How can a small protein grip a surface where hydrophobic side chains lie among lysines and arginines? It must cover the nonpolar groups while leaving each charge with water or a partner. This site on the ribonuclease P protein component from a Bacteroidales bacterium poses that problem to a 64-residue helical minibinder. All structures and outcomes here are computed predictions, plausible but untested by experiment.

Target sequence: MYKFPKSERLCSKIEIAKLFSSKDGFLNYPLSVKFHVNESQSPKVKLVIVSPKKYQRLSISRNRIKRLIREAYRLNSQEIKDFSSGNKINIYFAFSFVSQQMVEFDKINIVVSKSLTRIINELKQRIENNNQIDK

Starting binder: ESKSEEMAELRELMRIILKNIAELKRRLAEADDEDAEELKFLIMMNEAFFDELYDEYKSLEDDD

Backbone model:
Amino acid sequence: MYKFPKSERLCSKIEIAKLFSSKDGFLNYPLSVKFHVNESQSPKVKLVIVSPKKYQRLSISRNRIKRLIREAYRLNSQEIKDFSSGNKINIYFAFSFVSQQMVEFDKINIVVSKSLTRIINELKQRIENNNQIDK
Amino acid sequence: ESKSEEMAELRELMRIILKNIAELKRRLAEADDEDAEELKFLIMMNEAFFDELYDEYKSLEDDD
């Protein structure tokens, strides 16, 4: 993938790893959501999608659900990207599929849309309360 | 980008994820019931992400 220089890809991977120790998150079944933010003069939004083998054993099923989540993100991502740019914060988040049952795109699309809105609202509340955004 | 550099980046990220798991397990040992469930879930997520990194690393290694 050519979206970032090599050094930025490594820095992004380190920040993505911080998602998985973050206390910021919520469940919007069938997605578990974690997010991590820090300040940036060149803000970006980065999604990581995880499909644990515990919930979907077959790799074909895991790949399908990841594809559905990526498409739903693509369709719903403008508001969170605008929020990131307007507030000069990097937003890293993970969607984890935590259902033993496969779901249709329409359900994933609604859940992704609501999850992105909830991230934005939690960050807005944090900013209004003068809470620290990590650097 | 060379395969060797990509494999080195994957090894470093895997090391970071293992560190996360170790720290989360230490926190879990001291956690109350509410925090414990969240920590267990975070550990599972780190393990799932590690599995994806490991599969990618092995894929690059097998091309040798």
């Amino acid at each position: 993938m050519y979206k970032f220089p090599k050094s930025e890809r490594l820095c992004s991977k380190i920040e993505i790893a911080k998602l998985f120790s973050s206390k910021d998150g919520f469940l919007n079944y069938p997605l578990s959501v974690k997010f991590h933010v820090n300040e940036s003069q060149s803000p970006k939004v980065k999604l990581v999608i995880v499909s644990p083998k515990k919930y979907q054993r077959l790799s074909i099923s895991r790949n399908r659900i990841k594809r559905l989540i990526r498409e739903a993100y693509r369709l719903n991502s403008q508001e969170i990207k605008d929020f990131s740019s307007g507030n000069k914060i990097n937003i890293y988040f993970a969607f984890s599929f935590v259902s033993q049952q496969m779901v249709e795109f329409d359900k994933i699309n609604i859940v992704v849309s609501k999850s992105l809105t909830r991230i934005i609202n939690e960050l807005k509340q944090r900013i209004e309360n003068n809470n620290q955004i990590d650097k | 980008e060379s395969k060797s550099e990509e494999m080195a980046e994957l090894r470093e990220l895997m090391r970071i994820i293992l560190k996360n798991i170790a720290e989360l397990k230490r926190r879990l040992a001291e956690a109350d019931d509410e925090d414990a469930e969240e920590l267990k879930f975070l550990i599972m997520m780190n393990e799932a992400f590690f599995d994806e990194l490991y599969d990618e690393y092995k894929s690059l290694e097998d091309d040798d």

Each mutant is compared with the parent sequence, the best design up to that point.

## Mutant 1

Problem: On binder helix 2, N46 touches target F20 and hydrogen-bonds to its backbone, while A48 rests on target P52. What does N46S + A48L do?

Solution: It scores below the parent sequence and cannot be placed reliably on the target. Serine may be too short or leucine too bulky.

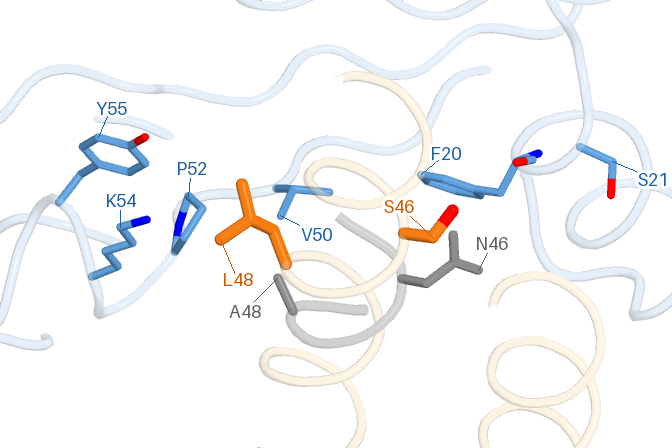
N46S + A48L near target F20 and P52, with old side chains gray, new ones orange and target residues blue. Each close-up shows one of several predicted models, with close polar atoms joined by dashes; the discussion ignores those that don't recur across predictions.

## Mutant 2

Problem: Binder D51 grazes target K53. Does lengthening it with D51E matter?

Solution: The substitution is predicted to be neutral and is not kept. Glutamate also only brushes K53.

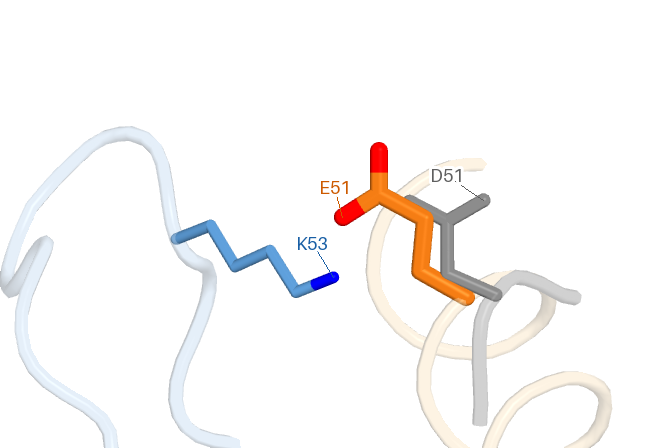
D51E beside target K53.

## Mutant 3

Problem: Binder E52, on helix 2, forms a salt bridge with target K66. What happens when E52Q removes its charge?

Solution: The predicted effect is positive, and this becomes the parent sequence. Q52 hydrogen-bonds to the backbone of target I49 and S51. An amide can both donate and accept hydrogen bonds, which probably suits this exposed backbone.

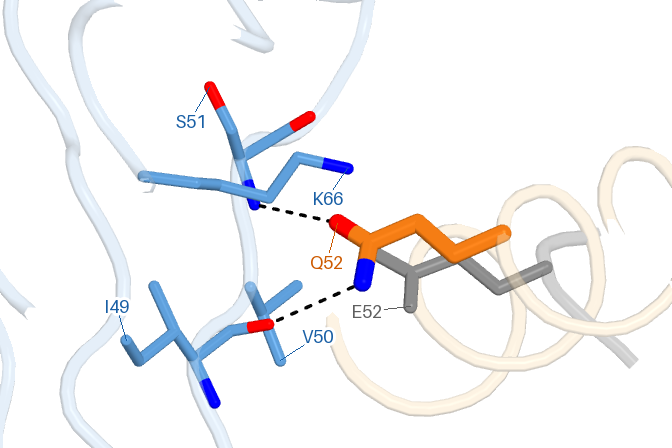
E52Q with target I49, S51 and K66.

## Mutant 4

Problem: Binder N20 hydrogen-bonds to the backbone of target A17, and binder M44 lies against target P52 and Y55. How does N20F + M44E fare?

Solution: It scores far below the parent sequence, and no dependable binding mode emerges. Phenylalanine's side chain cannot make the hydrogen bond, which may contribute.

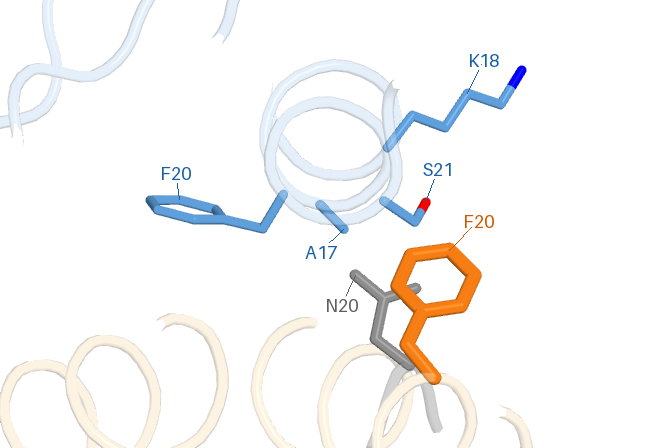
N20F near target A17, F20 and S21.

## Mutant 5

Problem: Binder E9, on helix 1, pairs with the charges of target R9 and K13. What does E9Y change?

Solution: The mutant scores level with the parent sequence, which stays. Tyrosine lies against the same two residues, perhaps trading charge attraction for comparable packing.

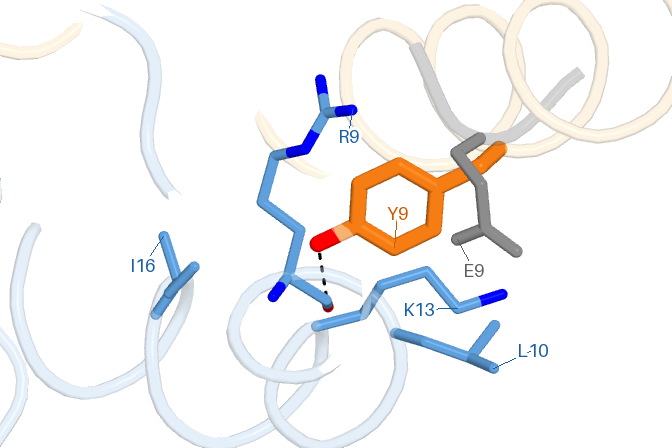
E9Y with target R9 and K13.

## Mutant 6

Problem: Binder E38, on helix 2, makes a salt bridge with target K34. What follows from E38Y?

Solution: The predicted effect is neutral, and E38 stays. The ring meets target K23, possibly offsetting the lost bridge.

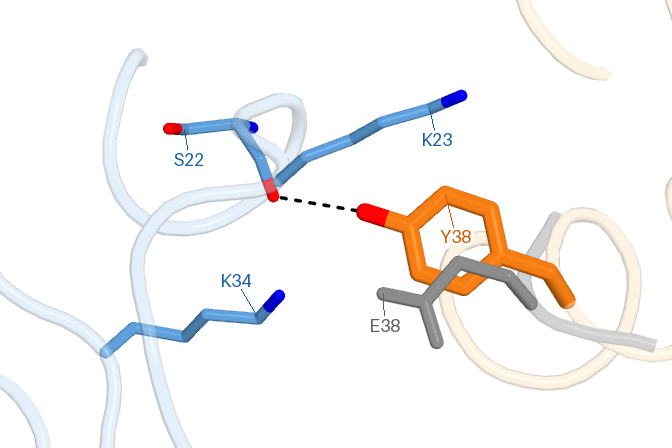
E38Y near target K23 and K34.

## Mutant 7

Problem: Binder I17 touches target A17, and binder F49 sits among target I16, F20, V48 and V50. What about I17M + F49Y?

Solution: The pair is favored by the calculation and carried forward. M17 reaches target F20, while Y49 retains target F20, V48 and V50. Flexible methionine may cover this hydrophobic patch better, though either substitution could be responsible.

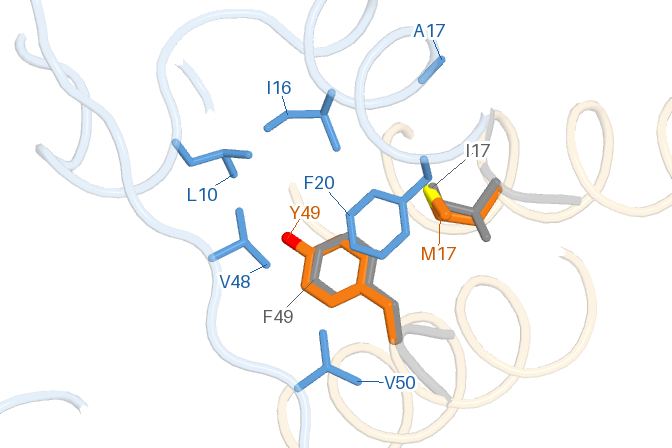
I17M + F49Y around target F20, V48 and V50.

## Mutant 8

Problem: Binder L13 leans on target K13, and binder N46 hydrogen-bonds to the backbone of target F20. How does L13R + N46H compare?

Solution: It is strongly disfavored by the calculation, with no trustworthy placement. Arginine may repel K13, and histidine may not reproduce asparagine's bonding geometry.

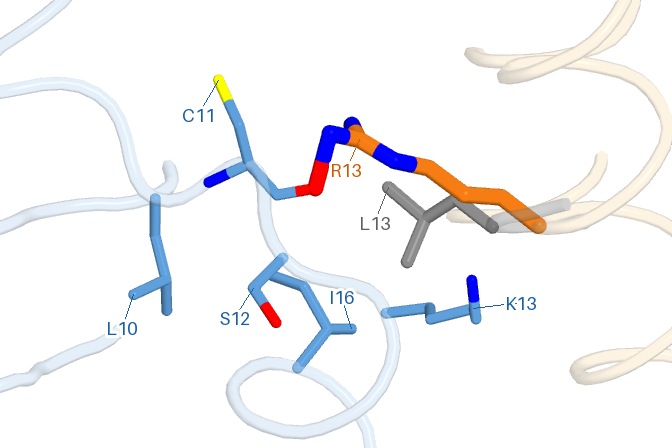
L13R near target L10, K13 and I16.

## Mutant 9

Problem: Binder E9 pairs with target K13, and binder A48 touches target P52. What does E9W + A48L bring?

Solution: It is predicted to be deleterious. W9 lies on target R9 and K13, and L48 on target P52 and K54. Elsewhere, binder E38 loses its salt bridge and binder F41 leaves target S32 and V98, suggesting that leucine displaces helix 2.

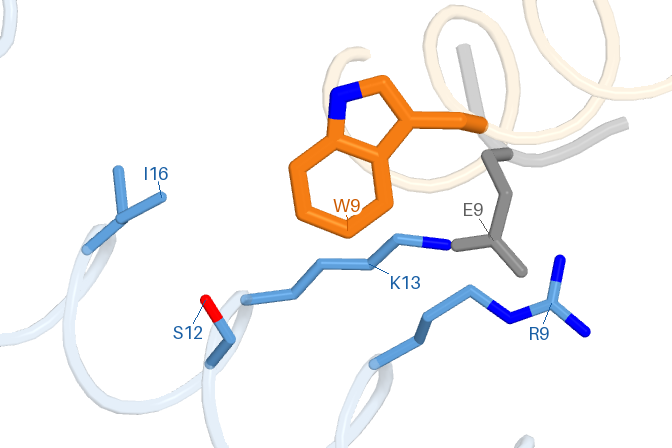
E9W beside target R9 and K13.

## Mutant 10

Problem: Binder L13 and I16, on helix 1, both contact target K13. What if L13V + I16V shortens them?

Solution: The predicted effect is negative. V13 has no lasting contact, and V16 touches target A17. Valine seems too short to cover the hydrocarbon stem of K13.

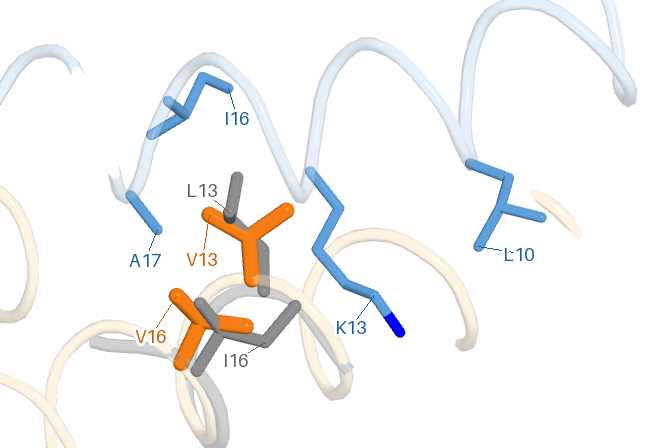
L13V + I16V near target K13 and A17.

## Mutant 11

Problem: Binder N20 hydrogen-bonds to the target's A17 backbone and to its S21, while binder A48 meets target P52. Where does N20L + A48M land?

Solution: It scores far below the parent sequence. L20 touches target F20 but gives up the hydrogen bonds, and M48 reaches target P52 and Y55. Binder E38 and F41 again lose contacts, so missing bonds and crowding may both contribute.

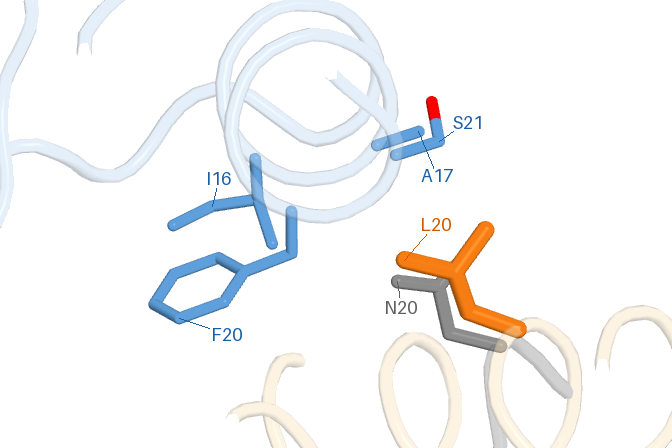
N20L with target A17, F20 and S21.

## Mutant 12

Problem: Binder M17 rests on target F20, and binder D51 skims target K53. What comes of M17F + D51Y?

Solution: The pair is predicted to be strongly deleterious. F17 touches target I16, A17 and F20, while Y51 finds no stable partner. These contacts do not explain so large a drop.

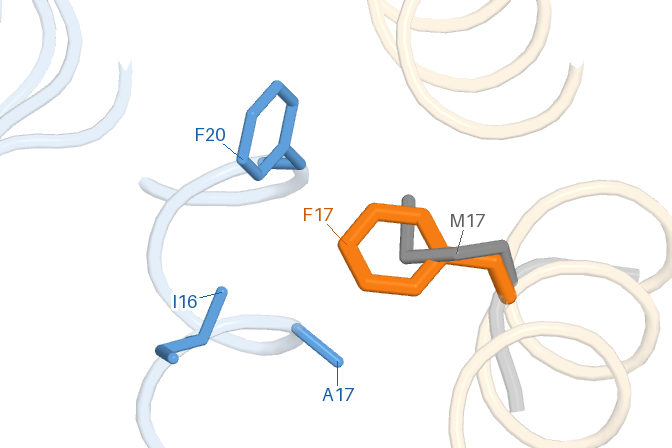
M17F with target I16, A17 and F20.

## Mutant 13

Problem: Binder E12 lies against target K13, and binder M44 against target Y55. How does E12D + M44E perform?

Solution: It scores above the parent sequence and replaces it. D12 forms a salt bridge with target K13, E44 with target K54, and binder D55 with target K53. Matching these lysines plausibly helps, though neither substitution is tested alone. The result also points to N20F as the likelier liability in mutant 4.

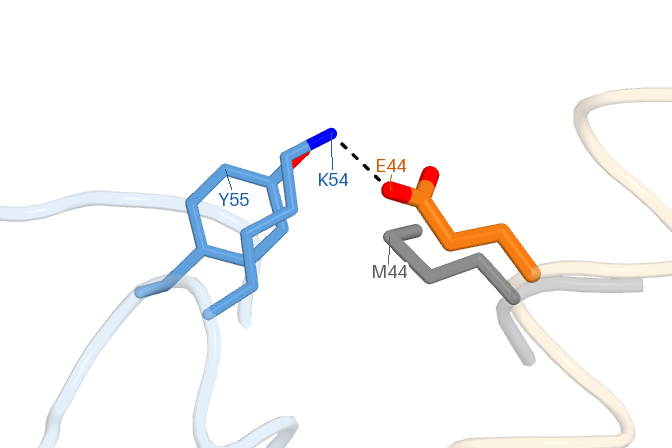
M44E beside target K54 and Y55.

## Mutant 14

Problem: Binder D12 pairs with target K13, while binder E38 now only grazes target K23 and K34. What does D12Q + E38W do?

Solution: The predicted effect is strongly negative. Q12 shifts to target L10, W38 hardly reaches K34, and binder I16 and M45 lose contacts. Both the lost charge pair and tryptophan's bulk could matter.

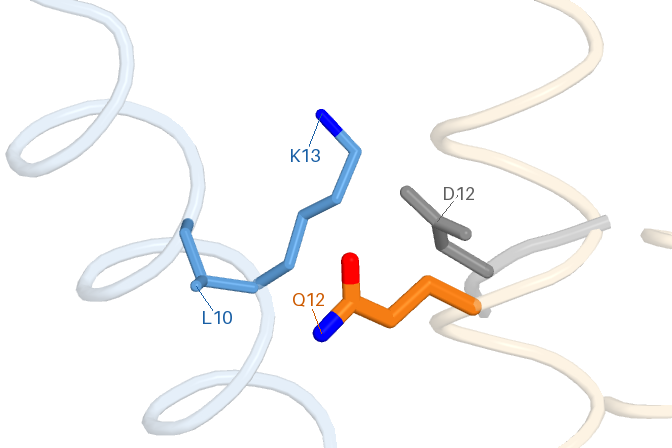
D12Q near target L10 and K13.

## Mutant 15

Problem: Binder E5 has no regular target partner, and binder M17 contacts target F20. What results from E5L + M17F?

Solution: The calculation strongly disfavors it. L5 brushes target R9, and F17 again meets target I16, A17 and F20, while binder E9, I16 and M45 each lose a contact. Two large drops sharing M17F suggest that its rigid ring disturbs nearby packing.

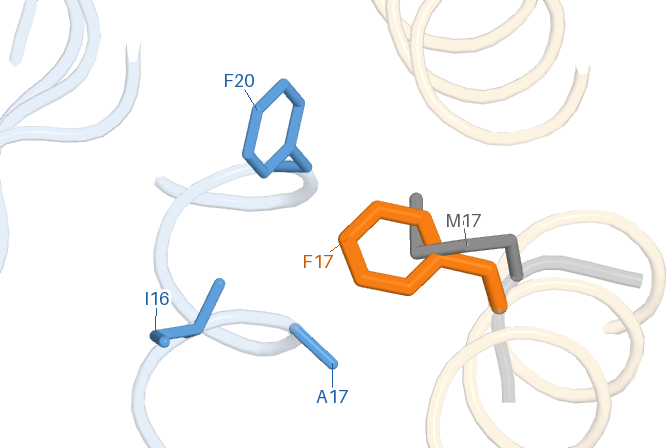
M17F beside target I16, A17 and F20.

## Mutant 16

Problem: The methyl group of binder A48 sits against target P52. What happens when A48G removes it?

Solution: The substitution is predicted to be beneficial and is kept. G48 only skims target V50 and P52, but binder F41 gains target L27 and V98, and binder L13 gains target I16. Glycine usually costs helix stability, yet here it may let the binder settle more snugly.

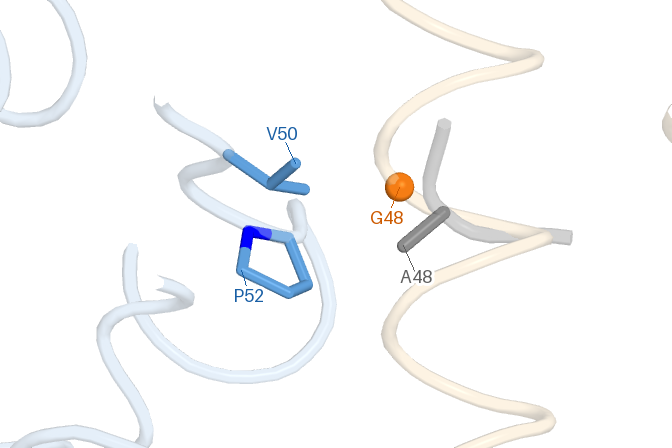
A48G near target V50 and P52.

## Mutant 17

Problem: Binder E38 is again paired with target K34. What does E38Y do in this parent sequence?

Solution: This time it scores far below. Y38 hydrogen-bonds to the backbone of target F26 and V33, but binder L42 loses target S21, and binder N46 loses its bond to target F20. The substitutions adopted since mutant 6 may leave less room to accommodate the ring.

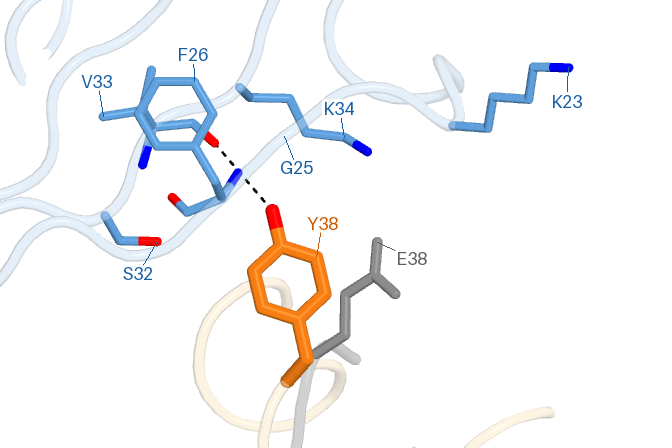
E38Y with target F26, V33 and K34.

## Mutant 18

Problem: Binder D35, on helix 2, makes no persistent target contact. How does D35E compare?

Solution: It is predicted to be neutral and is not adopted. Glutamate also stays clear of the target, presumably leaving the interface undisturbed.

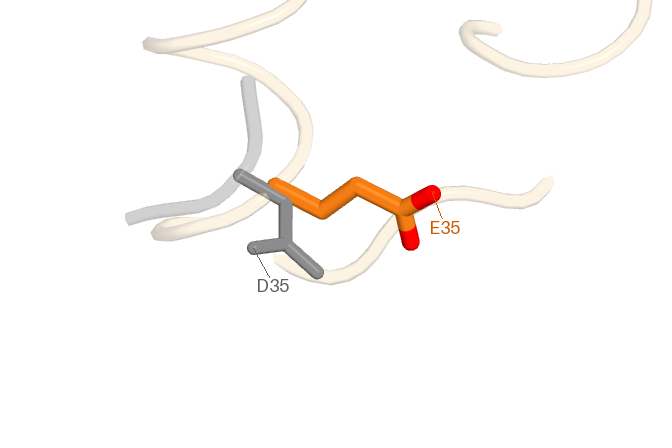
D35E, with no target residue near enough to draw.

## The resulting design

Mutant 16 is the best overall and scores far above the starting binder. It carries E12D + I17M + M44E + A48G + F49Y + E52Q.

Final binder: ESKSEEMAELRDLMRIMLKNIAELKRRLAEADDEDAEELKFLIEMNEGYFDQLYDEYKSLEDDD

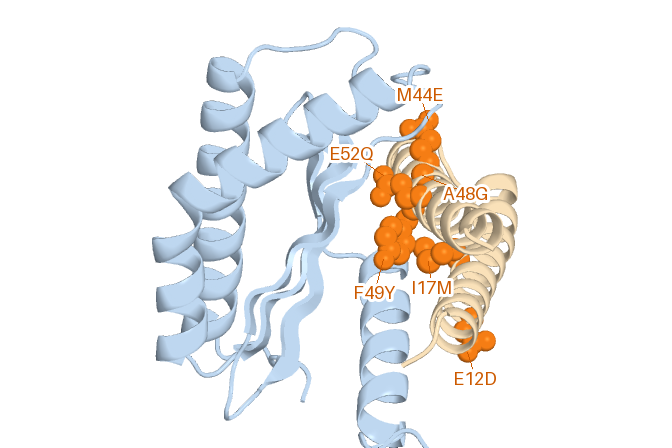
The final complex, with the target pale blue, the binder pale orange and side chains that differ from the start as orange spheres.

## What does this target want?

The predictions favor hydrophobic cover for target F20, supplied by binder M17, L42, M45 and Y49. Binder F41 extends that cover to target L27 and V98, and binder L13 and I16 provide aliphatic side chains long enough to reach target K13.

They also favor amides at binder positions 46 and 52 for bonding to the target backbone, and acids at 12, 38, 44 and 55 opposite target K13, K34, K54 and K53, respectively. At binder position 48, facing target P52, glycine is preferred.

The calculation argues against bulk at binder position 48, phenylalanine at 17, shortening 13 and 16 together, arginine at 13, and replacing N20 or N46, although this evidence comes from paired substitutions. An aromatic ring at 38 is also a risk, since tyrosine is predicted to be neutral in one parent sequence and strongly deleterious in another.